Side-chain replacements in an antibody Fv directed at a phosphohexomutase domain

This site asks a binder to meet charges of both signs and nonpolar side chains at once. Its strands intersperse acidic, basic and hydrophobic residues, and are flanked by largely polar loops and a hydrophobic helical patch. The target is an alpha-D-phosphohexomutase C-terminal domain-containing protein from Rhabditida. All structures here are computed, and every effect on binding is a prediction drawn from them, not a measurement.

Target sequence: MANYLASQNLNMKKQLFNIYNKYGFHLIRNSYWTVPENNVTKKLFNNLRENGKYPVNIDGNNCEEKYVVKHVRDLNTGFDSSQPNNKAILPLSTTSDMITFTLASGSLVTLRASGTEPKIKYYIELQTEPGKTENDLEQVENELNQLENNVVQTLLQPEKYGLISR

Starting Fv: VH: QVQLQESGPGLVKPSETLSLTCTVSGYSITRLYSWNWIRQPFGKGLEWMGYINSKGNILFNPSLKNRVTISRDTSKNQFSLKLSSVTAADTAVYYCARLGEIKMIDYWGQGTTVTVSS VL: DIQMTQSPSSLSASVGDRVTITCRASQDINDALNWYQQKPGKAPKLLIYYAEELQSGVPSRFSGSGSGTDYTFTISSLQPEDIATYFCQQGNNYPLTFGGGTKLEIK

The predicted pose of the binder on its target:
């Protein structure tokens, strides 16, 4: 029994890392910060929009290529830099703020607010180059943690807006 | 406006390769999002099989053990599934689908039934 | 793999009843939970995304709630056209995984 269960677990783990080696790691990080007052959410999202001039990077002054913003999609305003004339084809949402940034690395960052909860939620998908193995897992996890920190410090700015950590 | 349509043989013999194509209209598969295959064995739940994203990067469900190949033909706005070494357990309805940035599936094809039988 | 446990597996209710379906994830999925409706012989249709957001064109009698590992789908007043199987799906980790489904019938 134990050898059979261990063998199956090792086989699944081996297949997962083979997939990551061939196609790169694809890791997701979701979390949120609590908003102290309802008007803070609108101020935060309006500041990100800056009358159509969205952030161009998410690493502050470091200007690393992998944190450069390549595309922006804003469901609330209809701005979509991946489309002709920067206009979305998909249905827009006027009840929830949601902006998706595509980074030069291929990583995705989505910020979202709800009308029912005092939270600003974020969704990060880190995508790495092919060729990494299980030995690279700690480094990839560190990269995900750094990307999350950049999202929090650059886009959410919790000290500026008085956000409360999860 | 966005529509996905599966096509391919409905009957496949055991040990052969299941091959399906999804034709997408109303949105370019190279712009954004991930383009997925999902299956539903009769009377059972849904199983995510994998995707090809707008950049051509691929990810599979490890439960399918190297049997899955996903590819695309960007000139026809199509993406395809191959599942090798099929058995009766692979008999299912197969859906192609679009996966959004927060990992919800907002557009589904109508589905195509594939039966694995001698 | 994140396992999604959906209950009940089947349910009968009368028109006008409040219907509640639950999903439990084997670990925290950070609100990345979606709900689908599948009518007999049809593909699934997205109703609720990210735990609570109503998809465009979906009637307001449908709602979702929950956080962490526990999520709830509610139909506030059941209608005849709501006969379907309902599925939850988590989007927090690959592979994406679905609940086993709840078959809803009307008495």

Numbering is sequential along each chain. Binder residues are marked VH or VL, and unmarked residues belong to the target. The starting Fv is the first running best.

(1) VH K55N/VL N92I replaces a lysine near the like-charged K70 and an asparagine hydrogen-bonded to N30. The variant is predicted to bind less avidly than the running best. VH N55 only grazes G106, VL I92 only grazes I28 and N30, and VL D28 loses its salt bridge to R166. A nonpolar side chain may suit the N30 amide poorly, though either replacement could be responsible.

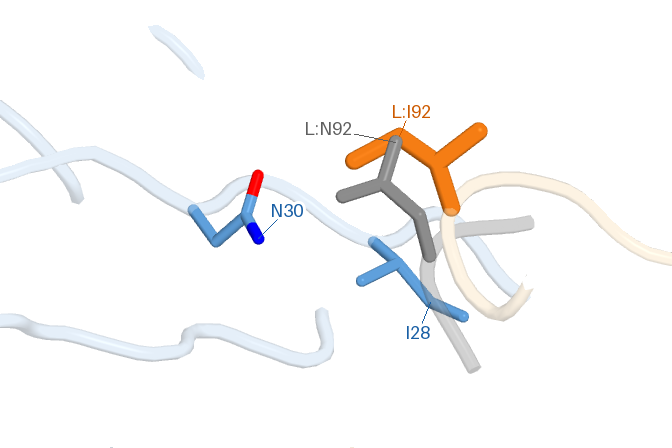
VL N92I beside I28 and N30, with the old side chain gray, the new one orange and target residues blue. In every panel, a dashed line is a polar contact in that particular model; the text counts only contacts that most of the models share.

(2) In VL D31L/Y94W, the original aspartate pairs with K121 near E117, and the tyrosine lies against H26 and I28 while hydrogen-bonding to E125. The combination appears detrimental to predicted binding. VL L31 rests against Y32, and VL W94 keeps only the H26 and I28 contacts. Added hydrophobic surface apparently cannot repay the lost salt bridge and hydrogen bond.

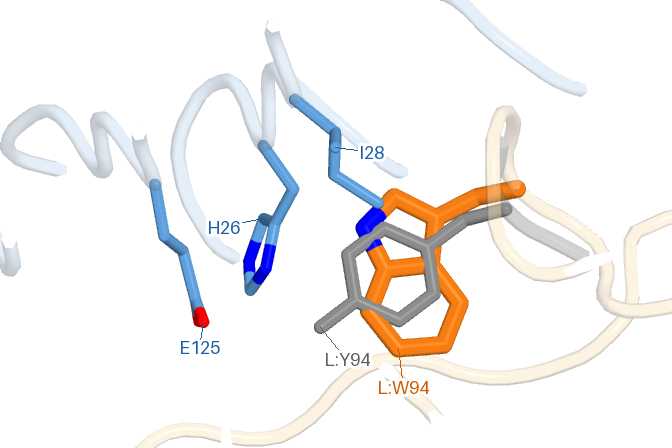
VL Y94W with H26, I28 and E125.

(3) VH R31D/L32G alters CDR-H1 residues that lie against Q83 and S82, respectively. Modeled binding is enhanced, and this variant becomes the running best. VH D31 adds a hydrogen bond to Q83, VH G32 skims R73, and VH Y33 trades its hydrogen bond to R73 for packing. A less positive, less bulky loop may fit better near this arginine.

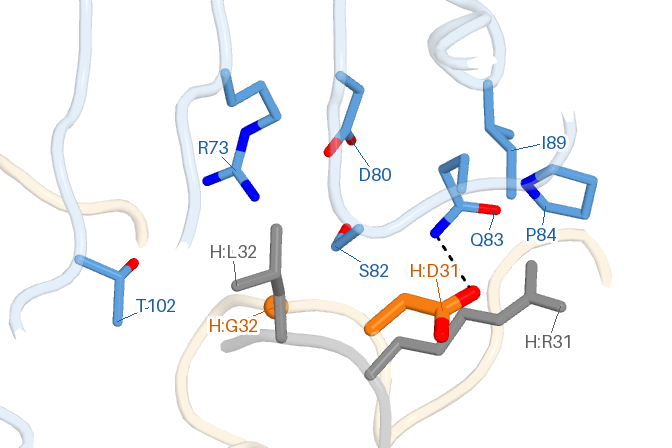
VH R31D/L32G with nearby R73, S82, Q83 and I89.

(4) VH G100P/E101G replaces a CDR-H3 glycine without steady contacts and a glutamate that pairs with R73 and touches T100. Should the binder carry both, its affinity is expected to fall. The proline finds no partner, and VH G101 hardly reaches T110 and Y123. The missing salt bridge is the likely cost, although proline may also constrain the loop.

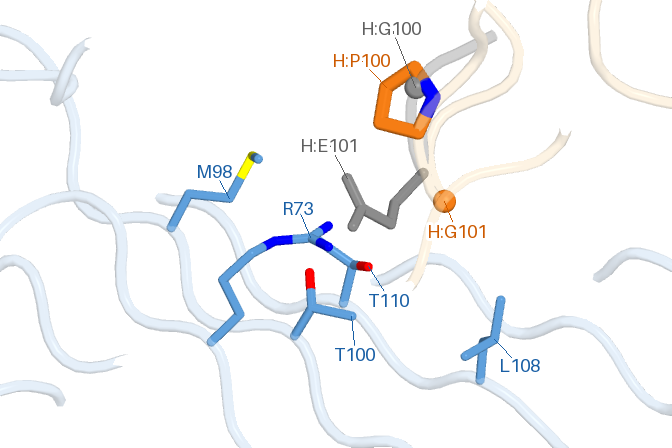
VH G100P/E101G with R73, T100, L108 and T110.

(5) VL A32R/E52D changes an alanine lightly touching N30 and Y123, and a glutamate that hydrogen-bonds to S114 and T116 and pairs with K121 beside E117. Affinity is estimated to be far lower than that of the running best. No reliable binding orientation emerges, so contacts cannot explain the result. The arginine may simply be too large for the alanine's place.

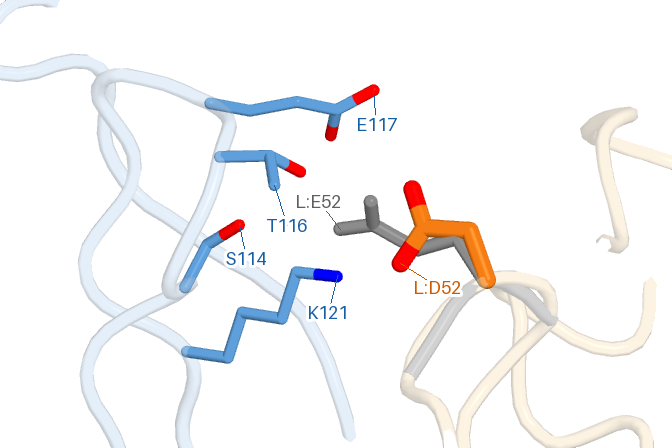
VL E52D laid onto the earlier design's pose, with S114, T116, E117 and K121.

(6) VH Y51F/I102R replaces a tyrosine hydrogen-bonded to H26 and E125, and an isoleucine seated against T110 and Y123. The variant is predicted to bind far less avidly than the running best. VH F51 still touches H26 but lacks the bonding hydroxyl, while VH R102 contacts M98, Y123 and the like-charged R112. Lost hydrogen bonds and charge repulsion plausibly both contribute.

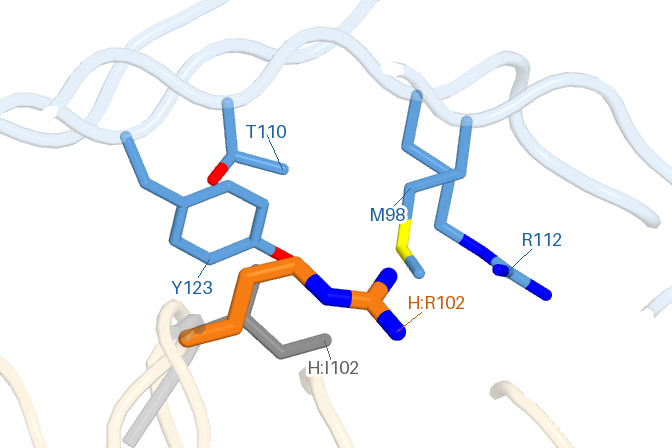
VH I102R with M98, T110, R112 and Y123.

(7) VH L59N/E101G exchanges a leucine lying against Y20 and H26, along with the glutamate paired with R73. The pair appears severely detrimental to predicted binding. The model cannot place the Fv with confidence, leaving no contacts to interpret. Because variant 4 shares VH E101G, suspicion falls on the loss of that carboxylate.

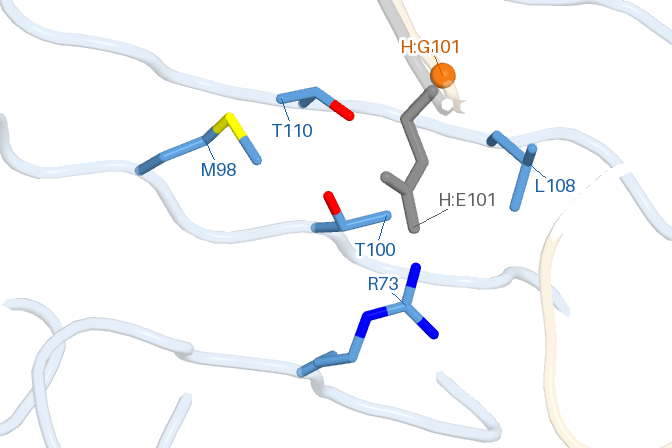
VH E101G laid onto the earlier design's pose, with R73, T100 and L108.

(8) VH K55T/VL N92T replaces the lysine, now resting on G106, and the asparagine bonded to N30. Modeled binding is preserved, and the running best stands. The threonines make only glancing contacts, VH T55 with Q127 and VL T92 with I28 and N30, while VL N30 gains a hydrogen bond to target N30. That new bond may make up for the one lost at VL 92.

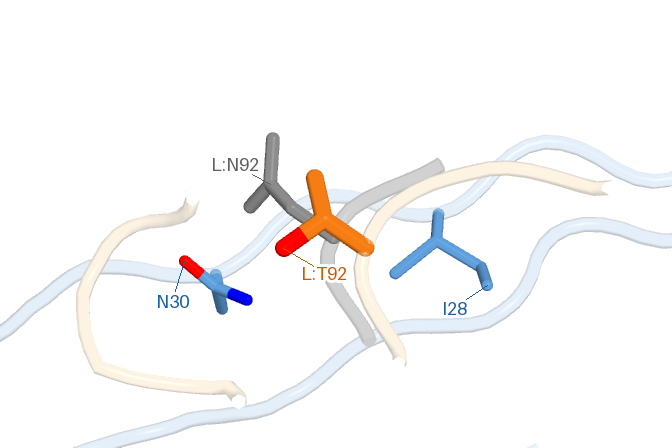
VL N92T with I28 and N30.

(9) VH L59N/K103S changes the leucine on Y20 and H26, and a lysine that touches I28 and pairs with E125. With both in place, affinity is expected to rise, making this the running best. VH N59 retains H26, VH S103 hydrogen-bonds to Y123, and VH E101 adds a hydrogen bond to T100 and contact with L108. The smaller serine may let CDR-H3 settle more closely. VH L59N is evidently tolerable here, which further implicates VH E101G in variant 7.

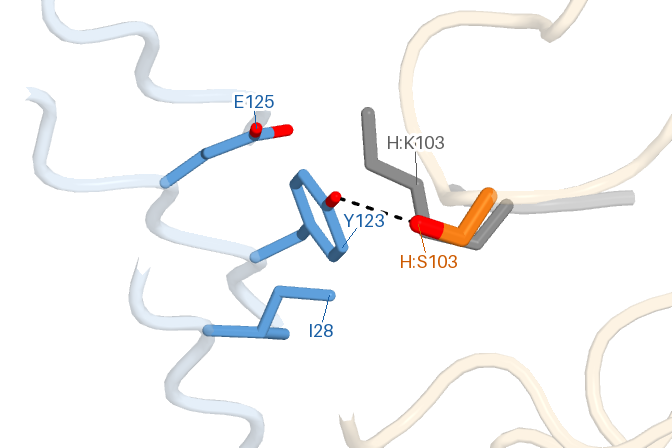
VH K103S with I28, Y123 and E125.

(10) VH I29R/F60I replaces an isoleucine without steady target contact and a phenylalanine resting on Y23. Affinity is estimated to be close to that of the running best, which is retained. VH I60 reaches both I19 and Y23, whereas VH R29 merely brushes S82 and Q83, and VH D31 loses its hydrogen bonds to those two residues. Gains at the helix may offset losses at the loop.

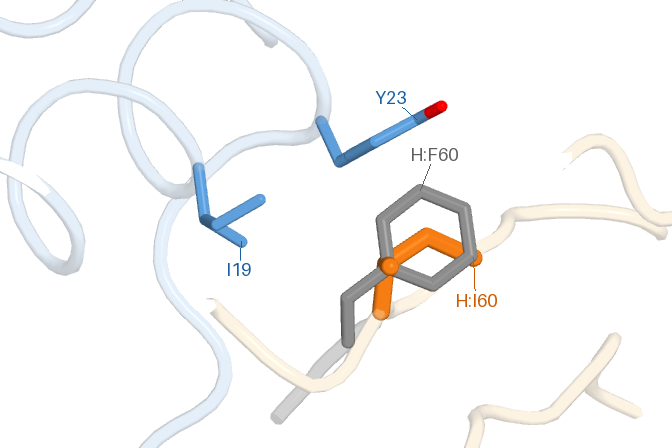
VH F60I with I19 and Y23.

(11) In VH D31E/I58L, the original aspartate hydrogen-bonds to Q83 and, through its backbone, to R73 and S82, and the isoleucine touches Y23. The variant is predicted to bind about as well as the running best and is not kept. VH E31 retains only the Q83 bond, while VH L58 stays on Y23 and adds a backbone hydrogen bond to H26. These conservative exchanges seem to preserve the chemistry that matters.

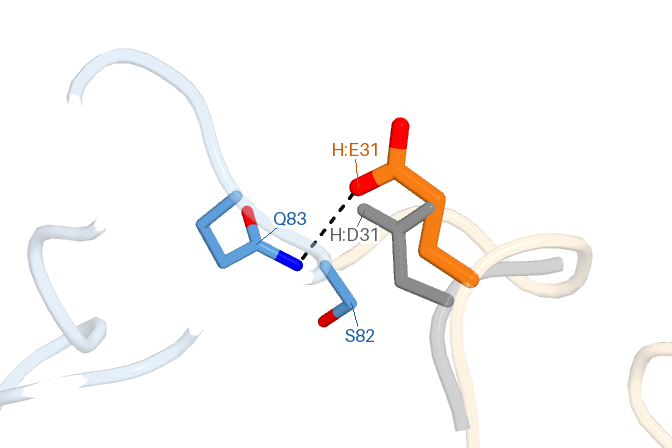
VH D31E with S82 and Q83.

(12) VH Y33M/Y107H replaces one tyrosine lying against R73 and another just reaching P91. The change appears detrimental to predicted binding. VH M33 scarcely meets R73 and L90, VH H107 has no steady contact, and the VL D31 salt bridge to K121 disappears. A flat aromatic ring probably covers the arginine better than a flexible methionine does.

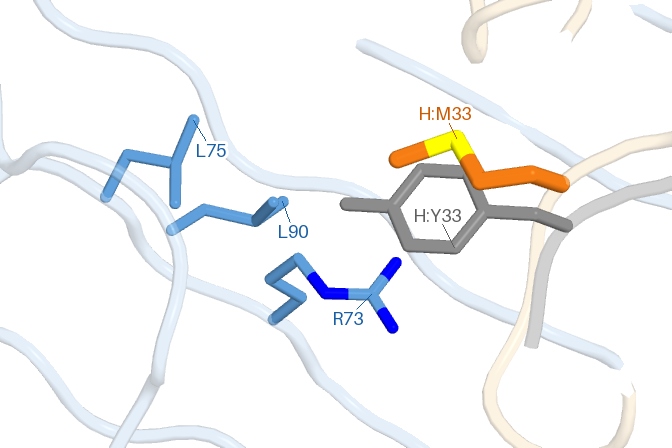
VH Y33M with R73, L75 and L90.

(13) VH E101H/VL N92V replaces the glutamate engaging R73, T100, L108 and T110, and the asparagine bonded to N30. Modeled binding is greatly diminished. The Fv shifts, VH H101 keeps only T100, VL V92 grazes I28 and N30, and CDR-H1 loses contacts with R73 and I89. Histidine cannot pair with R73, which probably matters most, although the valine may contribute.

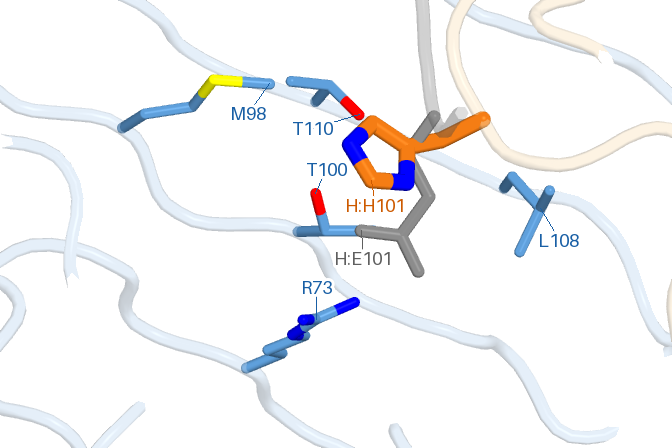
VH E101H with R73, T100, L108 and T110.

(14) VH F60I/VL E52D changes the phenylalanine on Y23 and the glutamate bonded to S114, T116 and K121 near E117. Should the binder carry both, its affinity is expected to rise, and the variant becomes the running best. VH I60 again spans I19 and Y23. VL D52 keeps the T116 bond and remains near E117, but loses S114 and K121. Broader helix packing may explain the gain, though neither replacement is isolated. The aspartate's acceptability here points to VL A32R as the difficulty in variant 5.

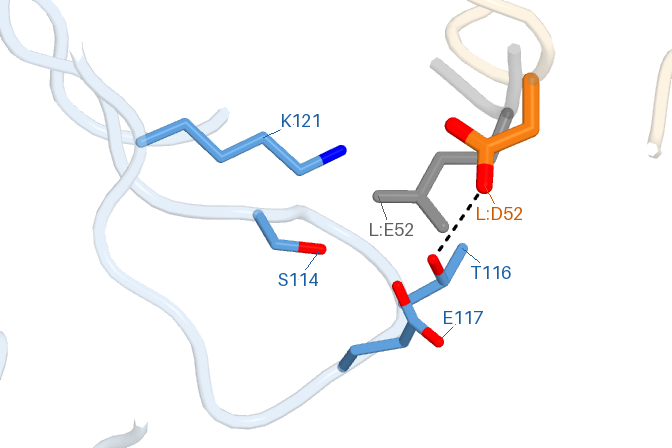
VL E52D with S114, T116, E117 and K121.

(15) VH G26Y/VL G91E replaces two glycines, the first barely reaching I89 and the second I28, N30 and Y123. Affinity is estimated to be lower than that of the running best. VH Y26 still only skims I89, and VL E91 gains a backbone hydrogen bond to N30. These contacts do not explain the decline; the loops may need glycine's compactness or flexibility.

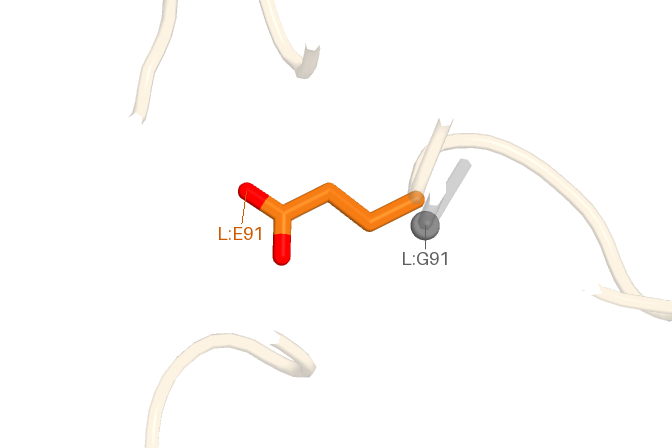
VL G91E, with no target residue close enough to be drawn.

The best design overall is variant 14, carrying VH R31D/L32G/L59N/F60I/K103S and VL E52D. Its interface is modeled with confidence, and it is predicted to bind far better than the starting Fv.

Final Fv: VH: QVQLQESGPGLVKPSETLSLTCTVSGYSITDGYSWNWIRQPFGKGLEWMGYINSKGNININPSLKNRVTISRDTSKNQFSLKLSSVTAADTAVYYCARLGEISMIDYWGQGTTVTVSS VL: DIQMTQSPSSLSASVGDRVTITCRASQDINDALNWYQQKPGKAPKLLIYYADELQSGVPSRFSGSGSGTDYTFTISSLQPEDIATYFCQQGNNYPLTFGGGTKLEIK

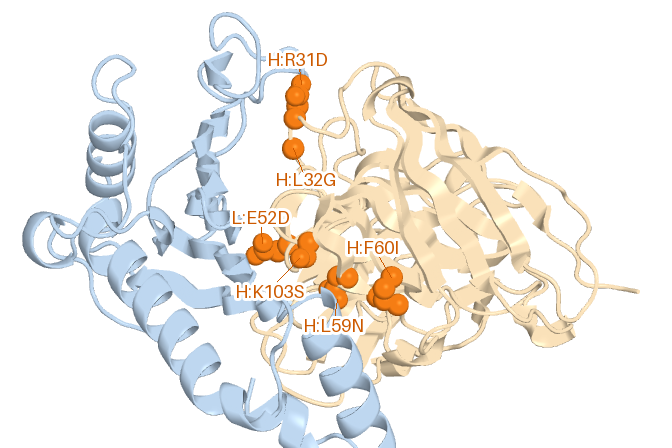
The final complex, with the target pale blue, the binder pale orange and side chains that differ from the start as orange spheres.

The predictions favor an interface anchored on R73, met by glutamate at VH 101 and tyrosine at VH 33, with an acidic residue at VH 31 bonding to Q83. Around Y123, they favor a hydrophobic residue at VH 102 and a small hydroxyl at VH 103. Tyrosines at VH 51 and VL 94 cover H26 and bond to E125, while aliphatic residues at VH 58 and VH 60 suit the helix around Y23. A small polar residue at VL 92 suits N30, and aspartate at VL 52 suffices for T116. The predictions argue against removing the VH 101 carboxylate, placing positive charge beside R112, stripping the tyrosine hydroxyls, or enlarging VL A32 and the glycines at VH 26 and VL 91. Because replacements come in pairs, each single-position preference remains an inference.